# Shaping an antibody against a histidine phosphatase family protein

The surface this antibody covers is a patchwork of helices, strands and loops, where acidic side chains lie among nonpolar and aromatic ones. It belongs to a histidine phosphatase family protein from Oceanospirillales, and the binder is an Fv, a pair of heavy and light variable domains. Every structure and binding effect here is computed rather than measured.

Target sequence: MKQLLILRHAKSSWSHPELSDFDRPLNARGQRTAPKMAALVHEHFPDLSLILSSPARRAKETAQAVARRFGGQPHLELEPDLYHADALQIRHCLAGCDERHPCVMLVGHNPGLEECISELDGDFCDPLPTAGLVVLECAIEQWRELGDEDSGRGSVHVTALYLPRQQFPDL

Starting design: VH: EVKLQESGGGLVQPGGSLKLSCATSGFTFSNFNFYWVRQTPEKRLEWVAYINDKSKIIYYPDTVKGRFTISRDNAKNTLYLQMSRLKSEDTAMYYCARHRPRIGMDYWGQGTTVTVSS VL: DIVLTQSPSSLSASLGDTITITCHASQNDDAWMSWYQQKPGNIPKLLIYKNSKLYTGVPSRFSGSGSGTGFTLTISSLQPEDIATYYCQQRFVFTITFGGGTKLEIK

Modelled complex:
Amino acid sequence: MKQLLILRHAKSSWSHPELSDFDRPLNARGQRTAPKMAALVHEHFPDLSLILSSPARRAKETAQAVARRFGGQPHLELEPDLYHADALQIRHCLAGCDERHPCVMLVGHNPGLEECISELDGDFCDPLPTAGLVVLECAIEQWRELGDEDSGRGSVHVTALYLPRQQFPDL
Amino acid sequence: EVKLQESGGGLVQPGGSLKLSCATSGFTFSNFNFYWVRQTPEKRLEWVAYINDKSKIIYYPDTVKGRFTISRDNAKNTLYLQMSRLKSEDTAMYYCARHRPRIGMDYWGQGTTVTVSS
Amino acid sequence: DIVLTQSPSSLSASLGDTITITCHASQNDDAWMSWYQQKPGNIPKLLIYKNSKLYTGVPSRFSGSGSGTGFTLTISSLQPEDIATYYCQQRFVFTITFGGGTKLEIK
């Protein structure tokens, strides 16, 4: 049994037109939301051991907020293949996780995150907003099983969805 | 069996153009990202182009940006490199390489030689 | 841009020796080091990825170590088939940098 946490990066700034998409930072709201979601993750998922993140600044900043909340215990890996990854590339990155990690977080971008979640759990079709967190329980023995074309069907289920506006309505 | 085979190399004058092809078999081409890497006569290895599985992410080093264009045809399982305004320093063996996420360039083609000389 | 400096540029050793090749990165990007082997007349082949993991089919006499800016490839019990040029390589996002290579000859 493996646990997968999918976190969409927090809200980013569009006020710096000189910056590339890769370099866009979190905006003020994203800067406030990321630590709040990090605290939620720490409270509910204390056994988190690995964070895989897109290296794009907005995703990296979101992932770093989670790592800081845990005091650096989960290993944070920047994975270039997650930058604007589609569902298949996301599954390949997950399939490459060290099998010793029972709980893994992935921080990335839409539409690939929503597509990946829908492929893994065919009954899930909810939108995933910035800083939204989806919890998946995976009835698998090894992460590499997520890389197979037939993998995840019937074995992976969304068990929780944490939305920042519902969790922190005053932000 | 994973196979990559480049073609289209040859002798060309400075300022000329060539289009390289990389034919592939033995794996699902559309699932992978690719690099073009060249090896100079001095045996230096240099990256020259990157393309992701859906052609939405494409990058070049400054040395070839604006002169080289990477593309792919997923229906034909083929990667391409269009080279324009070739210079003598572009003389090299050109390899295509499959990029496997979290591993690296695990399979390389046999290479095709490009010689830019007057 | 990261510059990878390999040392030595060439090396001559005897069968059965243990040798090390170093690769120095000009800055620490927390990037993974990979090592490639290119035998004479052949294409490059992946040996080691993620600093120390052996790629499929690579003999256990090859090992990689290091972190930050200093990395090593170690080859123990040198065999005749180990005659090659060895390259280190790092990836930052989509860009790739190779070291200049180390040519290994066996006496």

Binder residues carry H: for the heavy chain or L: for the light chain, and target residues have no prefix. Numbering is sequential along each chain. Each step alters the parent sequence, meaning the best design so far.

## Step 1: H:D53H and H:R102M

H:Asp53, in CDR-H2, touches Gln89 and sits near the like-charged Asp86. H:Arg102, in CDR-H3, lies against Leu52, Cys93 and Gly96 and forms salt bridges with Glu77 and Glu79. What happens with histidine at the first position and methionine at the second?

Prediction: The pair ranks better and becomes the parent sequence. H:His53 hydrogen-bonds to Asp86 and touches Leu88. H:Met102 gives up the salt bridges but occupies the same site, and its backbone bonds to Asp81. Nearby, L:Lys50 pairs with Glu79. Relief of charge repulsion may contribute, though neither substitution is tested alone.

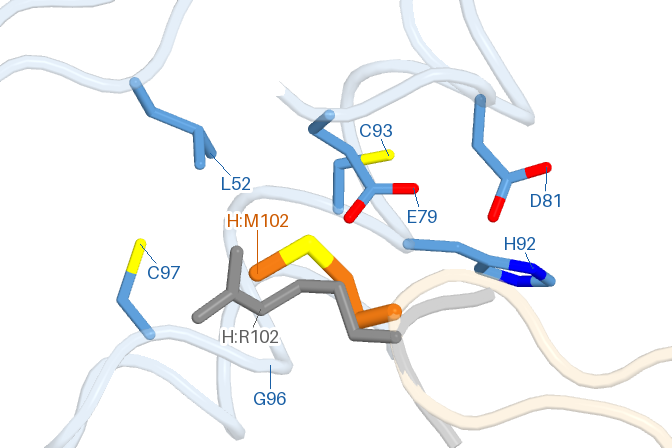
H:R102M near Leu52, Glu79, Cys93 and Gly96, with the old side chain in gray, the new one in orange and target residues in blue. Dashes in these pictures mark polar contacts in a single prediction; some don't hold up in repeat predictions, and the text doesn't count them.

## Step 2: L:K50N

In CDR-L2, L:Lys50 forms salt bridges with Glu77 and Glu79. How does asparagine fare in its place?

Prediction: It scores far below the parent sequence, and no reliable binding arrangement emerges. A shorter, neutral amide probably cannot replace a positive charge between neighboring carboxylates.

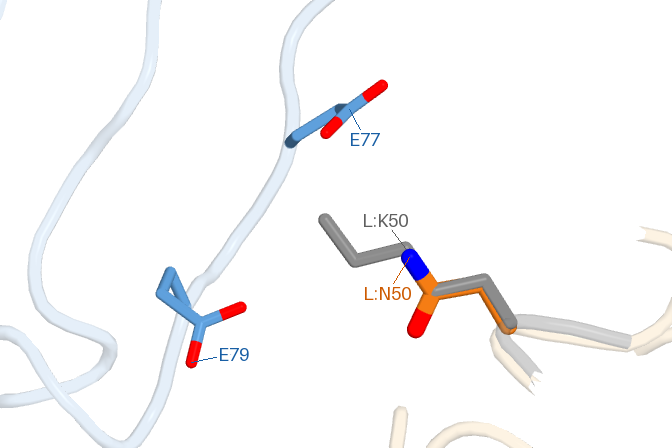
L:K50N, laid onto the earlier design's pose, beside Glu77 and Glu79.

## Step 3: H:M102R and L:W32P

H:Met102 rests against Leu52, Glu79, Cys93 and Gly96. L:Trp32, in CDR-L1, leans on Glu77 and hydrogen-bonds to the backbone of Leu78. What follows when arginine returns and the tryptophan becomes proline?

Prediction: Predicted affinity is much lower. The arginine regains its salt bridges, but L:Pro32 makes no lasting contact, and H:His99 loses its hold on Asp81. Removing the broad indole ring is a plausible cause, although its cost cannot be separated from that of the arginine.

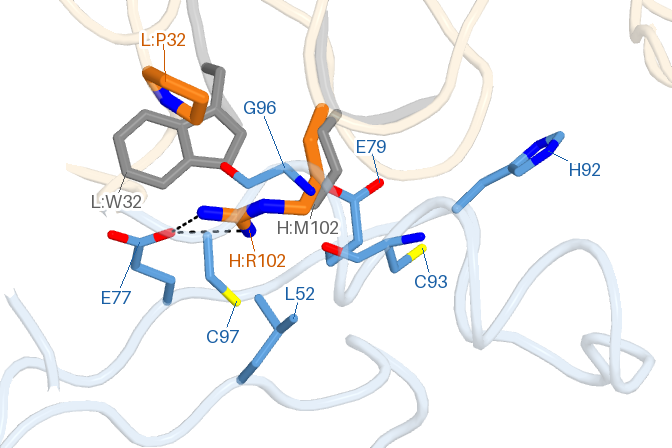
H:M102R and L:W32P, with Leu52, Glu77, Glu79 and Cys93.

## Step 4: H:M102F

Methionine lays a flexible, unbranched chain against Leu52, Glu79, Cys93 and Gly96. What does phenylalanine, also nonpolar, do here?

Prediction: This variant ranks far worse, and its placement on the target is uncertain. The site seems to need more than hydrophobicity, and a rigid ring may not fit where a slender chain can bend.

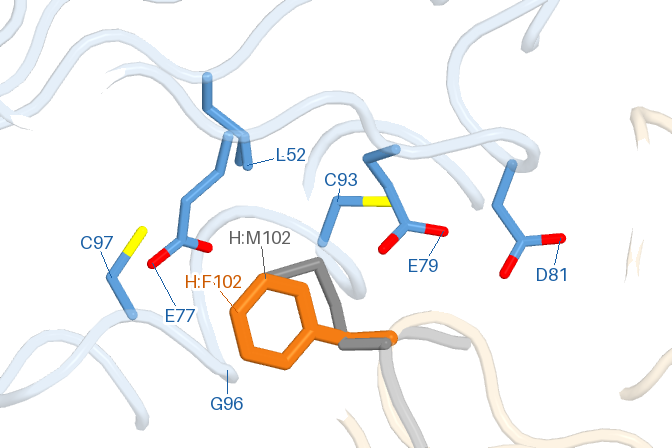
H:M102F among Leu52, Glu79, Cys93 and Gly96.

## Step 5: H:P101G

Next door in CDR-H3, H:Pro101 touches Asp81 and His92. What is the effect of glycine?

Prediction: Glycine comes out far behind in the prediction, with no well-defined complex. It has no side chain to set against the target and frees the backbone, so it may both leave a gap and loosen the loop.

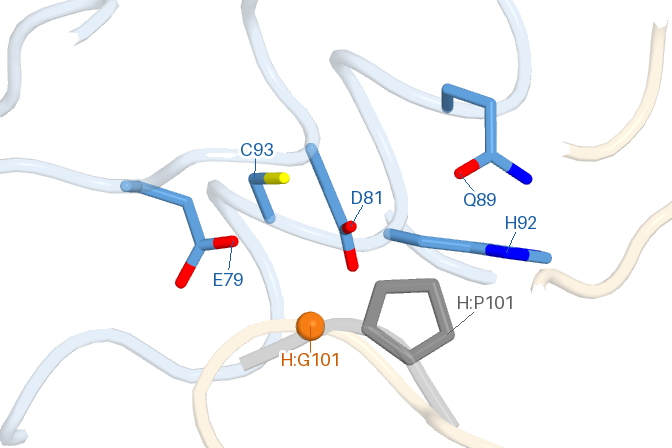
H:P101G with Asp81, Gln89, His92 and Cys93.

## Step 6: H:P101L

Suppose the same proline, lying against Asp81 and His92, becomes leucine. How does the design respond?

Prediction: It scores far below the parent sequence. H:Leu101 keeps those partners and adds Gln89, so the contacts do not explain the loss. Leucine's particular shape may be awkward for this loop.

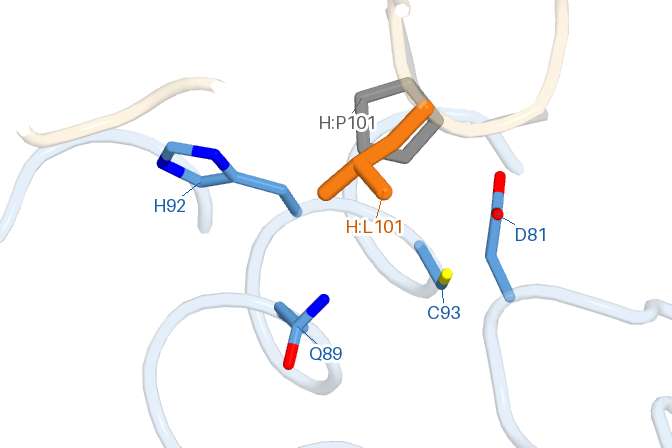
H:P101L beside Asp81, Gln89, His92 and Cys93.

## Step 7: H:H99K and H:M102V

H:His99, in CDR-H3, touches Asp81 and hydrogen-bonds to it, while H:Met102 reaches Leu52, Cys93 and Gly96. What if they become lysine and valine, respectively?

Prediction: Predicted affinity is much lower, and the binder cannot be placed with confidence. Lysine could attract Asp81 yet may miss histidine's bonding geometry, and short, branched valine may underfill the methionine site. Either or both could be responsible.

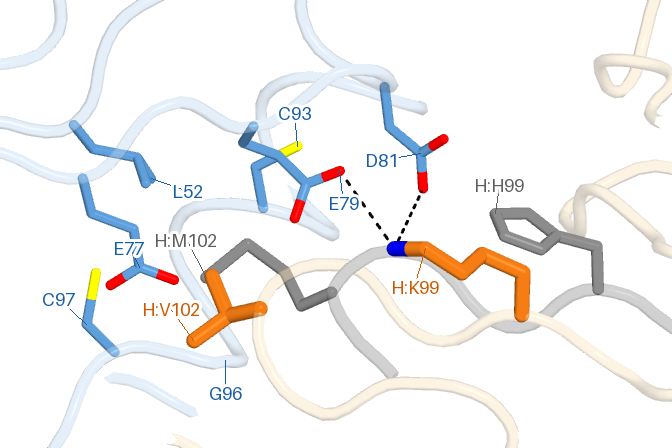
H:M102V and H:H99K, with Leu52, Glu79, Asp81 and Cys93.

## Step 8: L:K53E and L:F92I

L:Lys53, in CDR-L2, only grazes Glu77, and L:Phe92, in CDR-L3, rests on Phe22. Where do glutamate at the first position and isoleucine at the second leave the design?

Prediction: Together they rank far worse. Neither new residue holds a stable contact, and the links from H:His99 to Asp81 and from L:Lys50 to Glu79 disappear. Negative charge near an acidic strand and the loss of aromatic packing are both plausible causes.

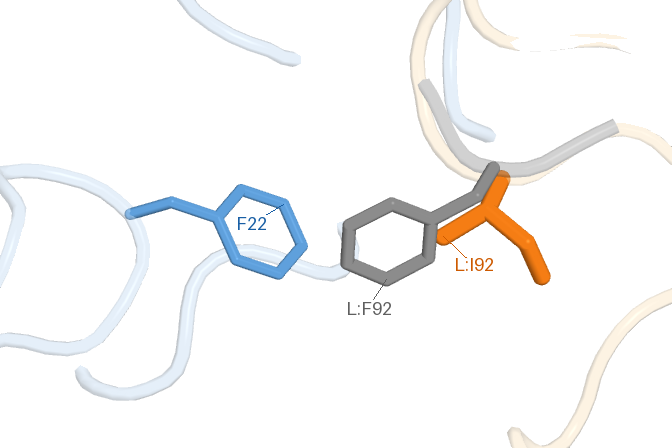
L:F92I beside Phe22.

## Step 9: H:P101A

The parent sequence still has H:Pro101 against Asp81 and His92. How does alanine compare?

Prediction: Alanine comes out ahead in the prediction and is carried forward. H:Ala101 touches His92 and Cys93. It may release the constraint of the proline ring while keeping a methyl group for packing and more backbone order than glycine allows.

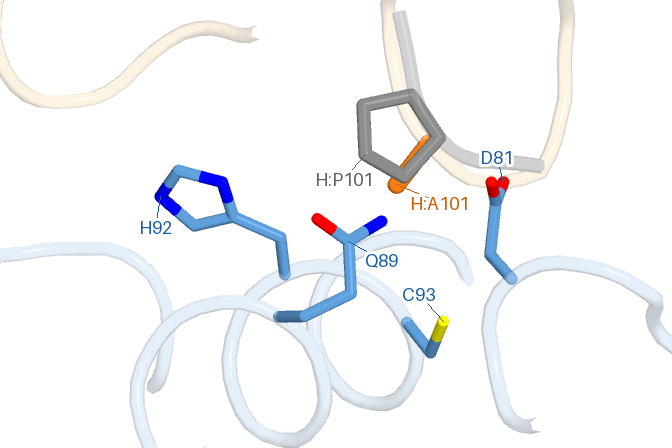
H:P101A near Asp81, Gln89, His92 and Cys93.

## Step 10: L:R91E

L:Arg91, in CDR-L3, forms a salt bridge with Asp81. What does reversing its charge do?

Prediction: The glutamate variant scores far below the parent sequence and yields no dependable pose. The likely reason is that an attraction to Asp81 turns into a repulsion, with Glu79 also close by.

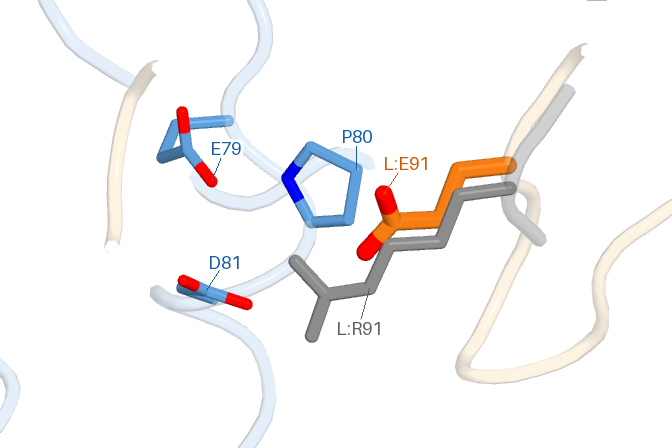
L:R91E with Glu79, Pro80 and Asp81.

## Step 11: H:N31Y and L:A31F

H:Asn31, in CDR-H1, touches Leu88 and His92, whereas L:Ala31, in CDR-L1, has no consistent partner. What comes of putting tyrosine and phenylalanine in their places?

Prediction: Predicted affinity is higher, and both substitutions join the parent sequence. H:Tyr31 keeps the old contacts and extends to Glu149. L:Phe31 settles against Phe22, Pro55 and Pro80, and neighboring L:Asp30 now touches Leu78. Covering that nonpolar patch with a ring is a plausible source of the gain, but this step does not separate the two substitutions.

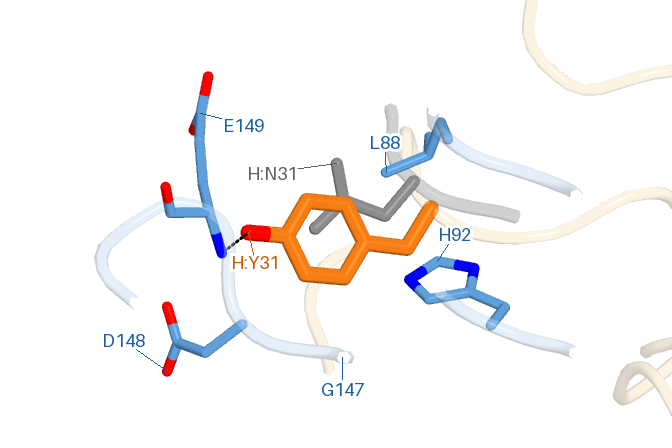
H:N31Y near Leu88, His92 and Glu149.

## Step 12: H:S30T and H:Y31E

In CDR-H1, H:Ser30 just brushes Leu88, and H:Tyr31 lies against Leu88, His92 and Glu149. How do threonine and glutamate perform there?

Prediction: The variant ranks about level, and the parent sequence stays as it is. H:Thr30 remains marginal, while H:Glu31 still touches Leu88 and His92 despite the like charge of Glu149 nearby. The tyrosine ring therefore appears dispensable, which suggests, without proving it, that L:Phe31 matters more in the previous step.

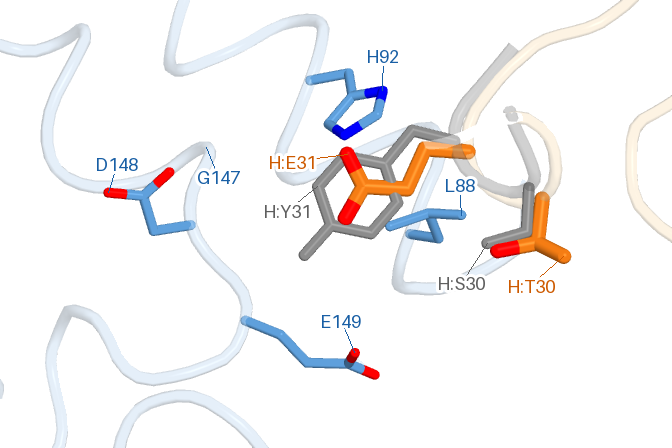
H:Y31E and H:S30T, with Leu88, His92 and Glu149.

## Step 13: H:K54N and H:A101I

H:Lys54, in CDR-H2, forms a salt bridge with Asp86, and H:Ala101 touches His92. What happens when they become asparagine and isoleucine?

Prediction: Predicted affinity is about the same, and neither substitution is kept. H:Asn54 hydrogen-bonds to Asp86, and H:Ile101 spreads across Asp81, Gln89, His92 and Cys93, while H:Asn33 loses a hydrogen bond to Gln89. Gains and losses may cancel. Since isoleucine is tolerated in this setting, size alone is unlikely to explain the leucine result.

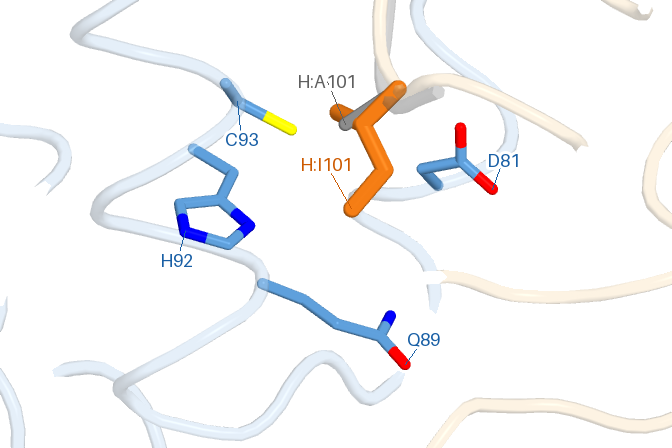
H:A101I among Asp81, Gln89, His92 and Cys93.

## Step 14: L:K53N

In the current parent sequence, L:Lys53 forms a salt bridge with Glu77. What is the effect of a neutral asparagine?

Prediction: The ranking is essentially unchanged, and lysine stays. L:Asn53 makes no persistent contact, so this salt bridge seems to add little, perhaps because L:Lys50 also pairs with Glu77.

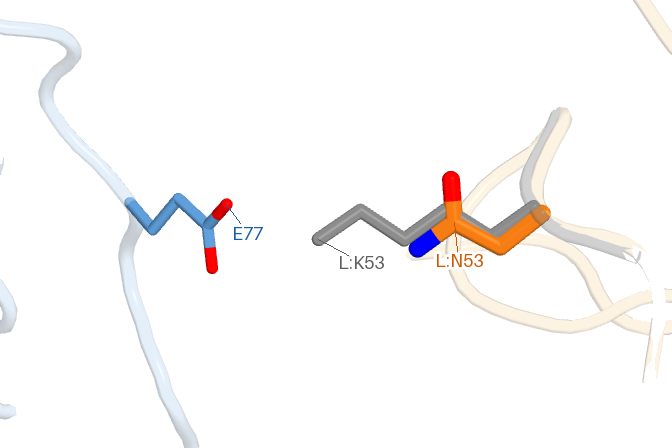
L:K53N beside Glu77.

## Step 15: L:V93D

L:Val93, in CDR-L3, sits against the rings of Phe22 and Tyr83. How does aspartate fare in that spot?

Prediction: It comes out far behind in the prediction. L:Asp93 touches the same residues, but a carboxylate among aromatic rings probably sheds water without finding a compensating charge.

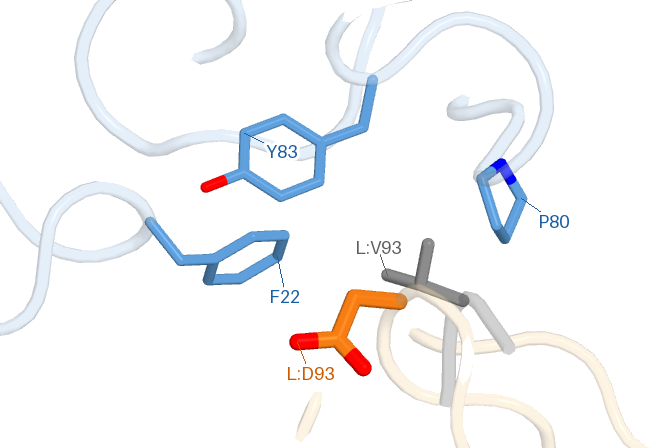
L:V93D with Phe22, Pro80 and Tyr83.

## The resulting design

The best design overall is the one from step 11, which carries H:N31Y, H:D53H, H:P101A, H:R102M and L:A31F. It ranks far better than the starting design, and its interface is predicted with confidence.

Final design: VH: EVKLQESGGGLVQPGGSLKLSCATSGFTFSYFNFYWVRQTPEKRLEWVAYINHKSKIIYYPDTVKGRFTISRDNAKNTLYLQMSRLKSEDTAMYYCARHRAMIGMDYWGQGTTVTVSS VL: DIVLTQSPSSLSASLGDTITITCHASQNDDFWMSWYQQKPGNIPKLLIYKNSKLYTGVPSRFSGSGSGTGFTLTISSLQPEDIATYYCQQRFVFTITFGGGTKLEIK

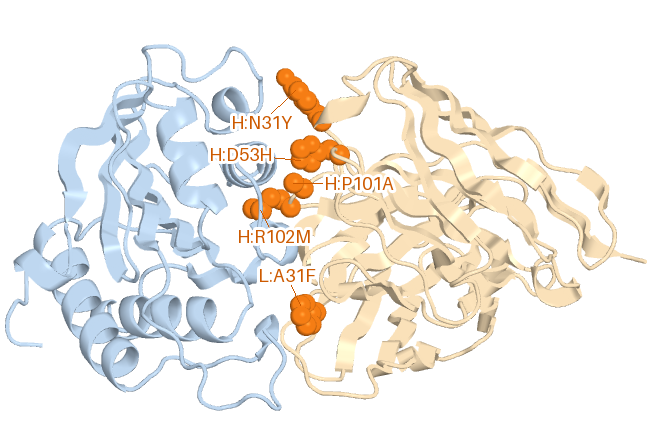
The whole final complex, with the target in pale blue, the binder in pale orange and the side chains that differ from the start as orange spheres.

## What this target wants from a binder

The predictions favor positive charge facing the acidic run of Glu77, Glu79 and Asp81, supplied chiefly by L:Lys50 and L:Arg91. They also favor nonpolar side chains over Phe22, Pro55, Pro80 and Tyr83. There the evidence is most direct for L:Val93, since L:Phe31 and L:Phe92 are tested only in paired substitutions.

In CDR-H3, the preferred combination is H:Ala101 against His92 and a flexible H:Met102 against Leu52, Cys93 and Gly96. The best-ranked design also has hydrogen bonds from H:His99 to Asp81, H:His53 to Asp86 and L:Trp32 to the Leu78 backbone, though none is tested alone. L:Lys53 can give way to asparagine, and H:Ser30, H:Tyr31 and H:Lys54 appear to allow some variation.

The predictions argue against losing the charge of L:Lys50, putting an acid in place of L:Arg91 or L:Val93, using glycine or leucine in place of H:Ala101, and replacing H:Met102 with phenylalanine. On this surface they favor a match of charge and shape over simply touching more of the target.